Our target is a DNA-binding transcriptional repressor, or one domain of it: MATGTVKWFNSTKGFGFIQPDNGGQDVFVHISAVERAGLSTLNEGQKVNYEIEQDRRTGKSSAGSLSKAG

The site we care about is a patch of aromatic side chains on its strands, bordered by lysines and polar loops. Facing it is an antibody Fv, which starts out as: VH: QVQLVQSGAEVKKPGSSVKVSCKASGGTSGYVAINWVRQAPGQGLEWMGGILYFLDSTNYAQKFQGRVTITADKSTSTAYMELSSLRSEDTAVYYCAREPLYPSSDKKAIDVWGQGTTVTVSS VL: QSVLTQPPSASGTPGQRVTISCSGSSSIMGYSPINWYQQLPGTAPKLLIYDDNKRPSGVPDRFSGSKSGTSASLAISGLQSEDEADYYCAAWDSRLFATVFGGGIKLTVL

Predicted starting complex, target first:
Amino acid sequence: MATGTVKWFNSTKGFGFIQPDNGGQDVFVHISAVERAGLSTLNEGQKVNYEIEQDRRTGKSSAGSLSKAG
Amino acid sequence: QVQLVQSGAEVKKPGSSVKVSCKASGGTSGYVAINWVRQAPGQGLEWMGGILYFLDSTNYAQKFQGRVTITADKSTSTAYMELSSLRSEDTAVYYCAREPLYPSSDKKAIDVWGQGTTVTVSS
Amino acid sequence: QSVLTQPPSASGTPGQRVTISCSGSSSIMGYSPINWYQQLPGTAPKLLIYDDNKRPSGVPDRFSGSKSGTSASLAISGLQSEDEADYYCAAWDSRLFATVFGGGIKLTVL
């Protein structure tokens, strides 16, 4: 379980990025993971818990198992 | 003003490769994708793939998977598309196109197109 | 086969209003705005409408866009001979992480 801050989320494109609290590369998040967490969107500055998941089709990493932090 | 300037026309033989460059004259700061789209003579626009500059992350249309490689050099604001194992049906005009991705962008669509690069594949 | 469907051609006469359609599945049309591109003969495509109905600077207000259900429309009022071009709708498919284009429609001004 990692924590981070939503850098931005483009609800039109259905994706965005989370800045990890402990540094490193921004983490891609798809709207499907947001919906699975019971959220309609993410907002810039929002604190979240997440886990790194790997997309079987593309092999690319993304944020999943999202929840609001705090 | 952002402009995309592509490399010049190419004539290639079947089985060879072509690499087209696309330089952004206004830079590529922020979250921007460079898309590659081709158009065969008399045909419509066909998306080949794209690259997210800031992550060096690529995605390709299934039709081109295994033959296309898209790369970028952030220091020169230049993207590249290489298509290998060329066939006569790869004869087309190849476009690069910029797409701002962040929500505060004025235009969240492909907003700037390169001039196109004609690639002719003939024996 | 295009995920977005457009008729292959349309025509009109100068001064008329024409409407160009684009349709797709609810999985695309319900989640992505529709953008429209104009391609004049021998030139690169140009953004004409974005976010369903917004015009970039420099596009005349006689071009307008709308979307309802699984259908999007580009309307051109006061049709002019220079509007003779190919018109493409486009969307983002977030499941494929890919841009998709309609097949294009050739508008002839008679």

Binder residues carry H: or L: for the heavy or light chain, numbered sequentially along each, and residues without a prefix are the target's. At the outset, H:Y31, H:F54 and H:L55 gather around F17, the third heavy loop covers W8, and H:E99 and L:W92 hold K13. Every gain, loss and tie that follows is a computational estimate, as is every structure.

## Variant 1: H:P103G

We begin with H:P103G, and the predicted outcome is better binding. The proline, in the third heavy loop, lies against W8, F9 and N10, while glycine keeps no lasting contact. Elsewhere, though, H:L52 reaches F17, H:L101 reaches K13, and H:Y102 hydrogen-bonds to E44. Perhaps a more flexible loop lets its neighbours settle. This becomes the parent, the best design so far, on which we build.

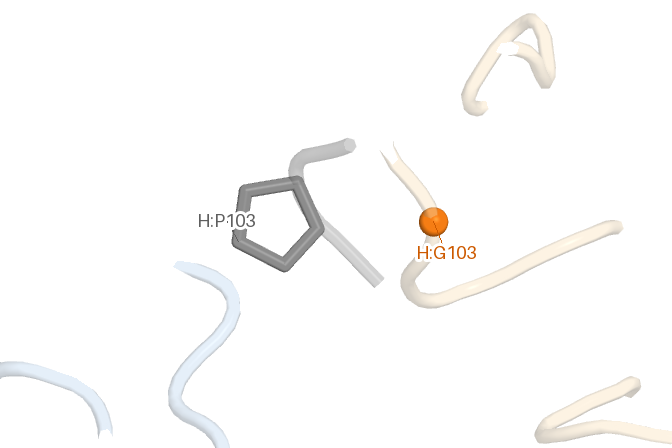
H:P103G, with the old residue gray and the new orange; target residues, blue in close-ups, are too distant to appear here. Throughout, dashed lines are the polar contacts of just the one model drawn; some don't hold up in repeat predictions, and the text doesn't count them.

## Variant 2: L:Y31R

Introduced into this parent, L:Y31R is neutral for modelled binding. Neither tyrosine nor arginine holds on to the target from this spot in the first light loop, so we keep the parent.

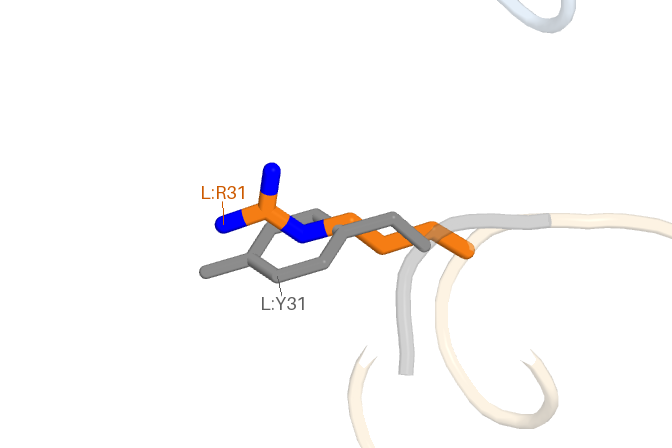
L:Y31R, with no target residue near enough to draw.

## Variant 3: L:P33W

L:P33W weakens predicted binding. Proline, also in the first light loop, rests against T12, and with tryptophan the complex can no longer be placed reliably. The large indole may simply not fit.

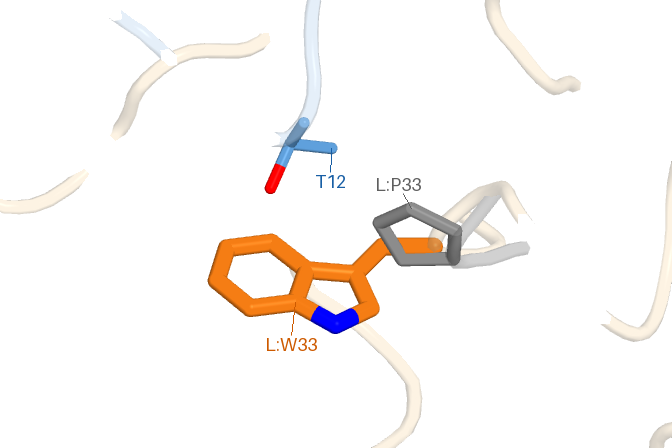
L:P33W beside the target's T12.

## Variant 4: H:L101V

H:L101V is expected to leave the antibody binding about as tightly. Leucine touches W8, K13 and F15; the shorter valine keeps only W8, along with the backbone hydrogen bond to N10. H:Y31 loses K7, while H:L55 picks up D26 and L:S94 the target's H30. These changes may cancel out, and the parent stays.

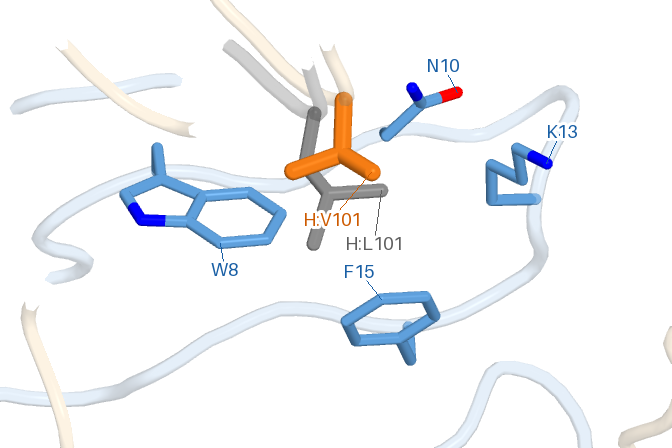
H:L101V among W8, N10, K13 and F15.

## Variant 5: H:L55F/H:L101S/H:K108T

When H:L55F/H:L101S/H:K108T goes into the parent, computed binding weakens. The phenylalanine keeps F17 and adds D26, but serine gives up all of H:L101's contacts, and threonine trades a graze of N10 for one of K13. The binder shifts, parting H:F54 from F17 and H:Y102 from E44. We cannot blame any one edit.

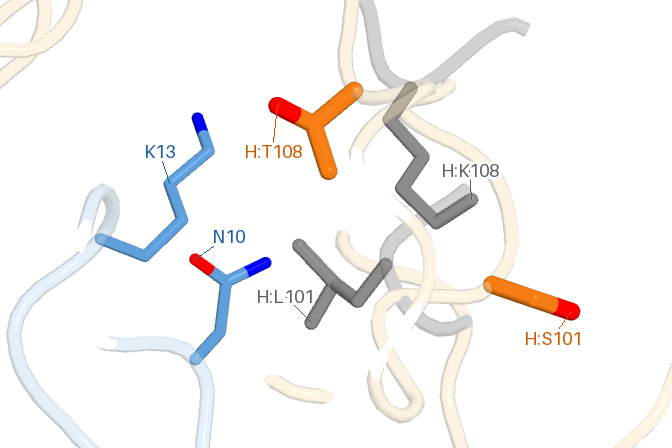
H:L101S and H:K108T with N10 and K13.

## Variant 6: H:Y102V/L:W92E/L:F97S

The predicted outcome of H:Y102V/L:W92E/L:F97S is a loss. In the parent, H:Y102 meets W8 and E44, L:W92 holds K13, and L:F97 lies against F15 and the target's H30. With all three aromatics gone, no dependable binding arrangement emerges.

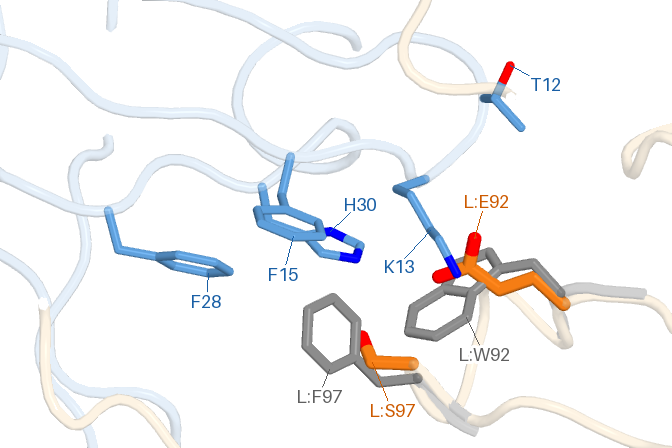
L:F97S and L:W92E with the target's T12, K13, F15, F28 and H30.

## Variant 7: H:Y53T/H:Y102G/L:Y31R

In this binder, H:Y53T/H:Y102G/L:Y31R is an improvement for modelled binding. Glycine gives up tyrosine's hydrogen bond to E44 and only brushes W8. Neither residue at H:53 makes a lasting contact, and the arginine, neutral alone earlier, just grazes T12.

Around them, H:F54 gains F15 and H:L55 gains F28, while H:L52 leaves F17, H:L101 leaves W8, and H:Y31 loses a hydrogen bond to K7. The second heavy loop may now sit better on the aromatic patch. Credit belongs to the set, and all three edits pass into the new parent.

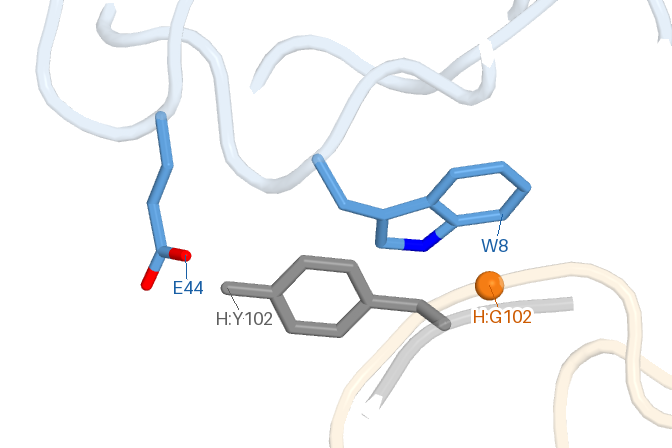
H:Y102G with W8 and E44.

## Variant 8: L:W92S

L:W92S lowers predicted affinity. From the third light loop, tryptophan spans T12 and K13. Serine still touches K13 and even hydrogen-bonds to it, but loses T12. Apparently that bond cannot replace a broad ring.

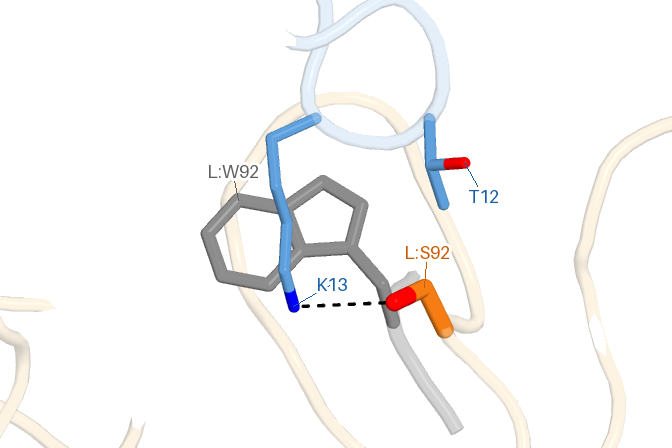
L:W92S next to T12 and K13.

## Variant 9: H:G102E/L:S32G/L:W92F

We expect H:G102E/L:S32G/L:W92F to leave the antibody binding far less tightly. Glutamate presses on W8, L:32 still skims T12, and phenylalanine abandons T12 and K13 for F15. The binder moves and makes some new contacts, but H:F54 loses F15, H:L55 loses F28, and H:L101 loses its backbone bond to N10. That rearrangement may be the cost, whichever edit drives it.

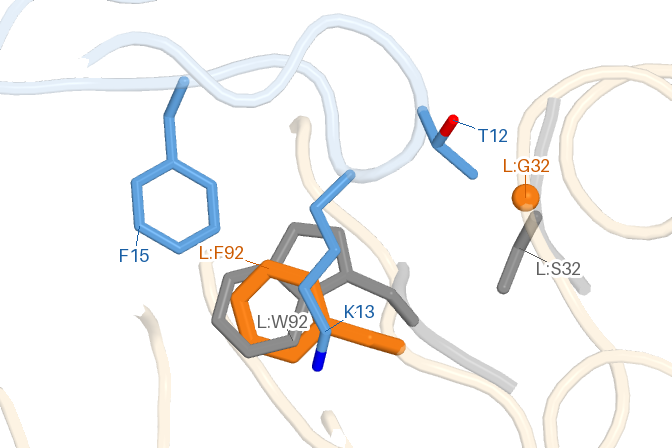
L:W92F and L:S32G with T12, K13 and F15.

## Variant 10: H:G102L

When H:G102L enters the parent alone, computed binding falls sharply. Leucine leans on W8, which glycine hardly reaches, and the third light loop gains contacts, yet H:F54 comes off F15. That contact is also missing with tyrosine or glutamate at H:102, so a side chain here may keep H:F54 from seating.

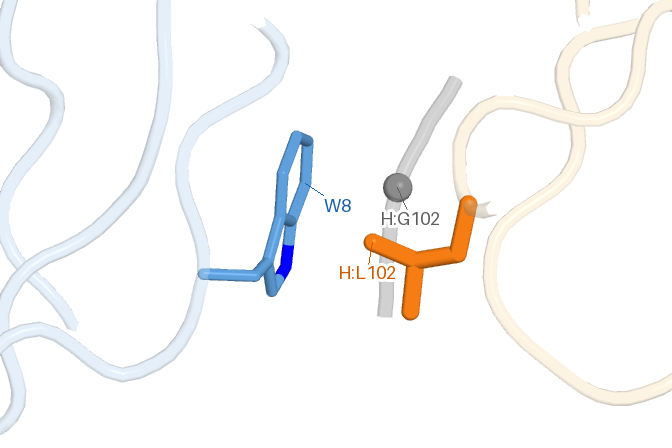
H:G102L beside W8.

## Variant 11: H:F54H/L:R31P/L:S32T

For H:F54H/L:R31P/L:S32T, the predicted result is weaker binding. Histidine fails to keep phenylalanine's hold on F15 and F17, although H:L101 regains W8. In the light chain, proline drops a faint contact with T12 and threonine retains one. Lost aromatic packing is a plausible cause, but this variant does not isolate it.

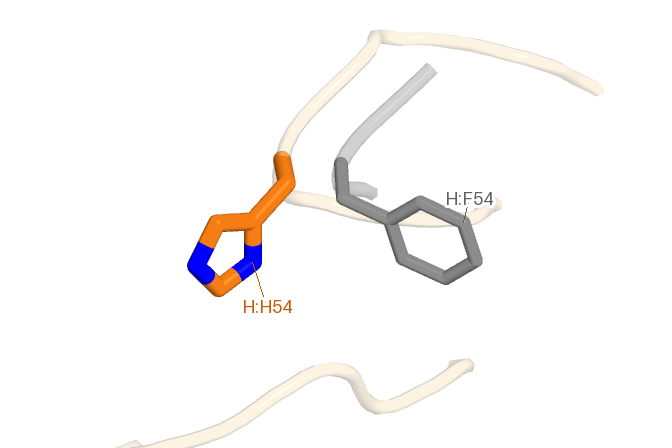
H:F54H, with no target residue within drawing range.

## Variant 12: H:Y31F/H:P100M/L:F97D

Introduced together, H:Y31F/H:P100M/L:F97D is a major setback for modelled binding. Phenylalanine lacks the hydroxyl that H:Y31 can offer D26, methionine replaces a proline skimming K13, and aspartate puts a charge where L:F97 meets F15. The resulting complex is too uncertain to tell us which matters most.

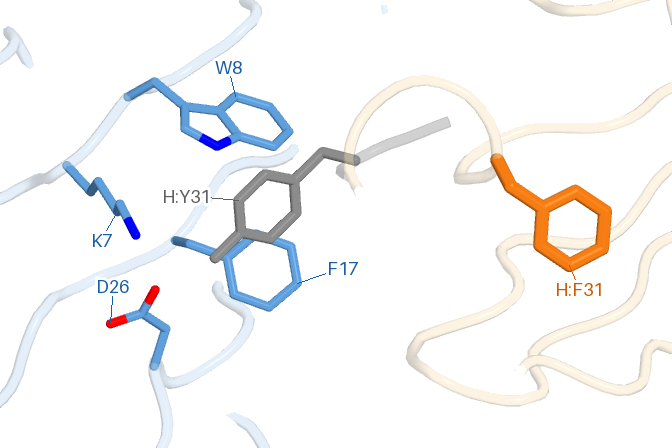
H:Y31F with K7, W8, F17 and D26.

## Variant 13: H:L101N

H:L101N strengthens predicted binding. Asparagine keeps the backbone bond to N10 and the contact with K13, and lets go of F15, while H:F54 extends to W8. A polar amide may suit this polar edge of the site and leave the rings to H:F54. We carry this forward as the parent.

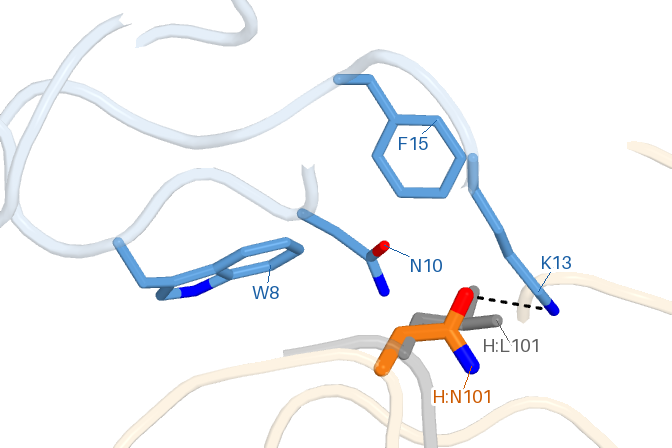
H:L101N among W8, N10, K13 and F15.

## Variant 14: H:F54M

H:F54M is expected to leave binding much weaker. Phenylalanine touches W8, F15 and F17, whereas methionine reaches only F17. H:L55 also loses its backbone bond to K60, though H:Y31 gains a bond to K7. Methionine is hydrophobic too, so the flat ring itself seems to matter.

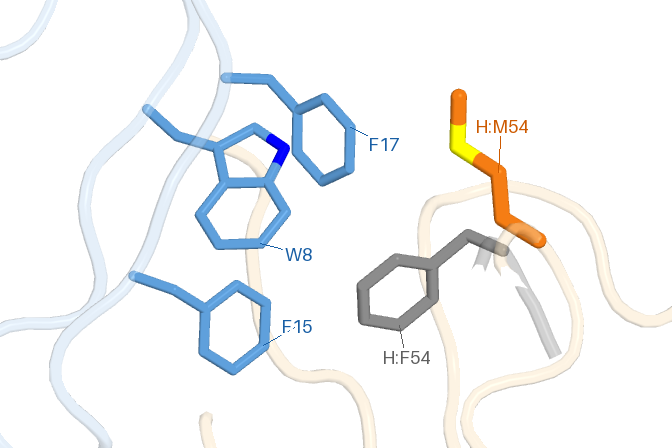
H:F54M facing W8, F15 and F17.

## Variant 15: H:G102R/H:G103R/L:R31E

When we put H:G102R/H:G103R/L:R31E into the parent, computed binding drops steeply. The glycines lightly touch W8, as L:R31 does T12, and the variant has no trustworthy placement. Two long, positive side chains might crowd W8 or repel nearby lysines, but that is conjecture.

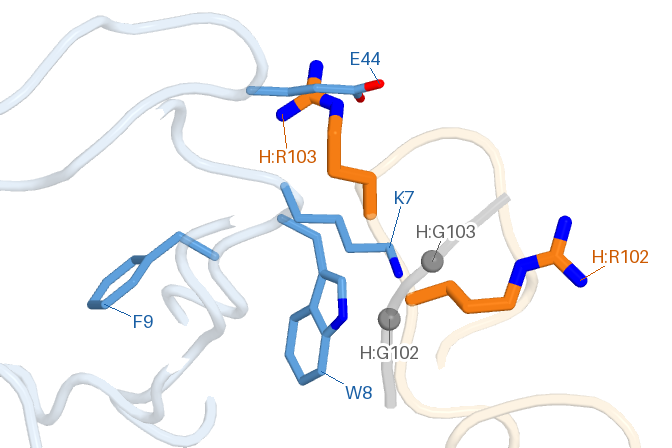
H:G103R and H:G102R with K7, W8, F9 and E44.

## Variant 16: L:P33K

The predicted outcome of L:P33K is a large loss. Proline and lysine both rest against T12, so the contacts do not explain it.

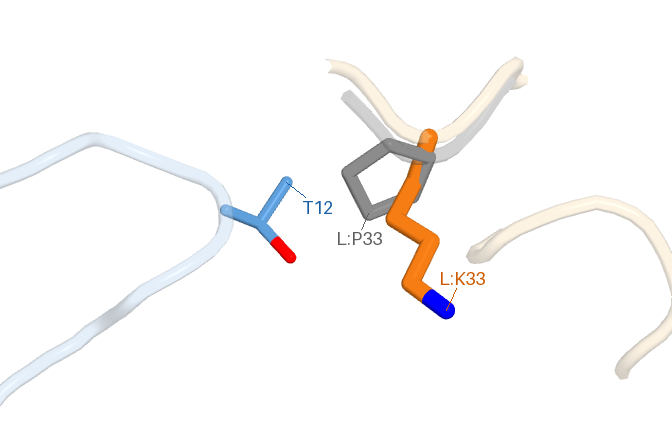
L:P33K beside T12.

## The best design and what the target wants

The best design is variant 13, carrying H:Y53T/H:L101N/H:Y102G/H:P103G/L:Y31R. It has a confidently modelled interface and is predicted to bind far better than the start: VH: QVQLVQSGAEVKKPGSSVKVSCKASGGTSGYVAINWVRQAPGQGLEWMGGILTFLDSTNYAQKFQGRVTITADKSTSTAYMELSSLRSEDTAVYYCAREPNGGSSDKKAIDVWGQGTTVTVSS VL: QSVLTQPPSASGTPGQRVTISCSGSSSIMGRSPINWYQQLPGTAPKLLIYDDNKRPSGVPDRFSGSKSGTSASLAISGLQSEDEADYYCAAWDSRLFATVFGGGIKLTVL

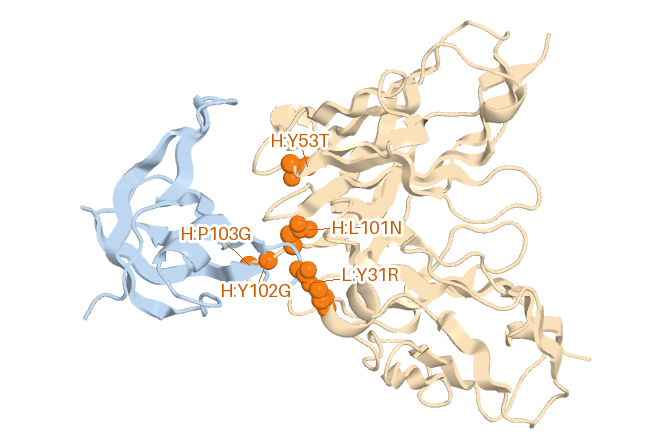
The whole final complex, with the target pale blue, the binder pale orange, and side chains that differ from the start as orange spheres.

So what do the predictions favor? At the centre, they favor a phenylalanine ring at H:54 against W8, F15 and F17. In the best model, leucines H:L52 and H:L55 flank it on F15 and F28, and H:Y31 lies along K7, W8 and F17 while bonding to D26.

At the polar edge, they favor tryptophan at L:92 across T12 and K13, proline at L:33 against T12, and asparagine at H:101 with its backbone bond to N10. The acidic H:E99 pairs with K13, although no variant tests it.

Beside W8, they favor glycines at H:102 and H:103. They count against adding bulk there, putting tryptophan or lysine at L:33, and giving up the rings at H:54 or L:92.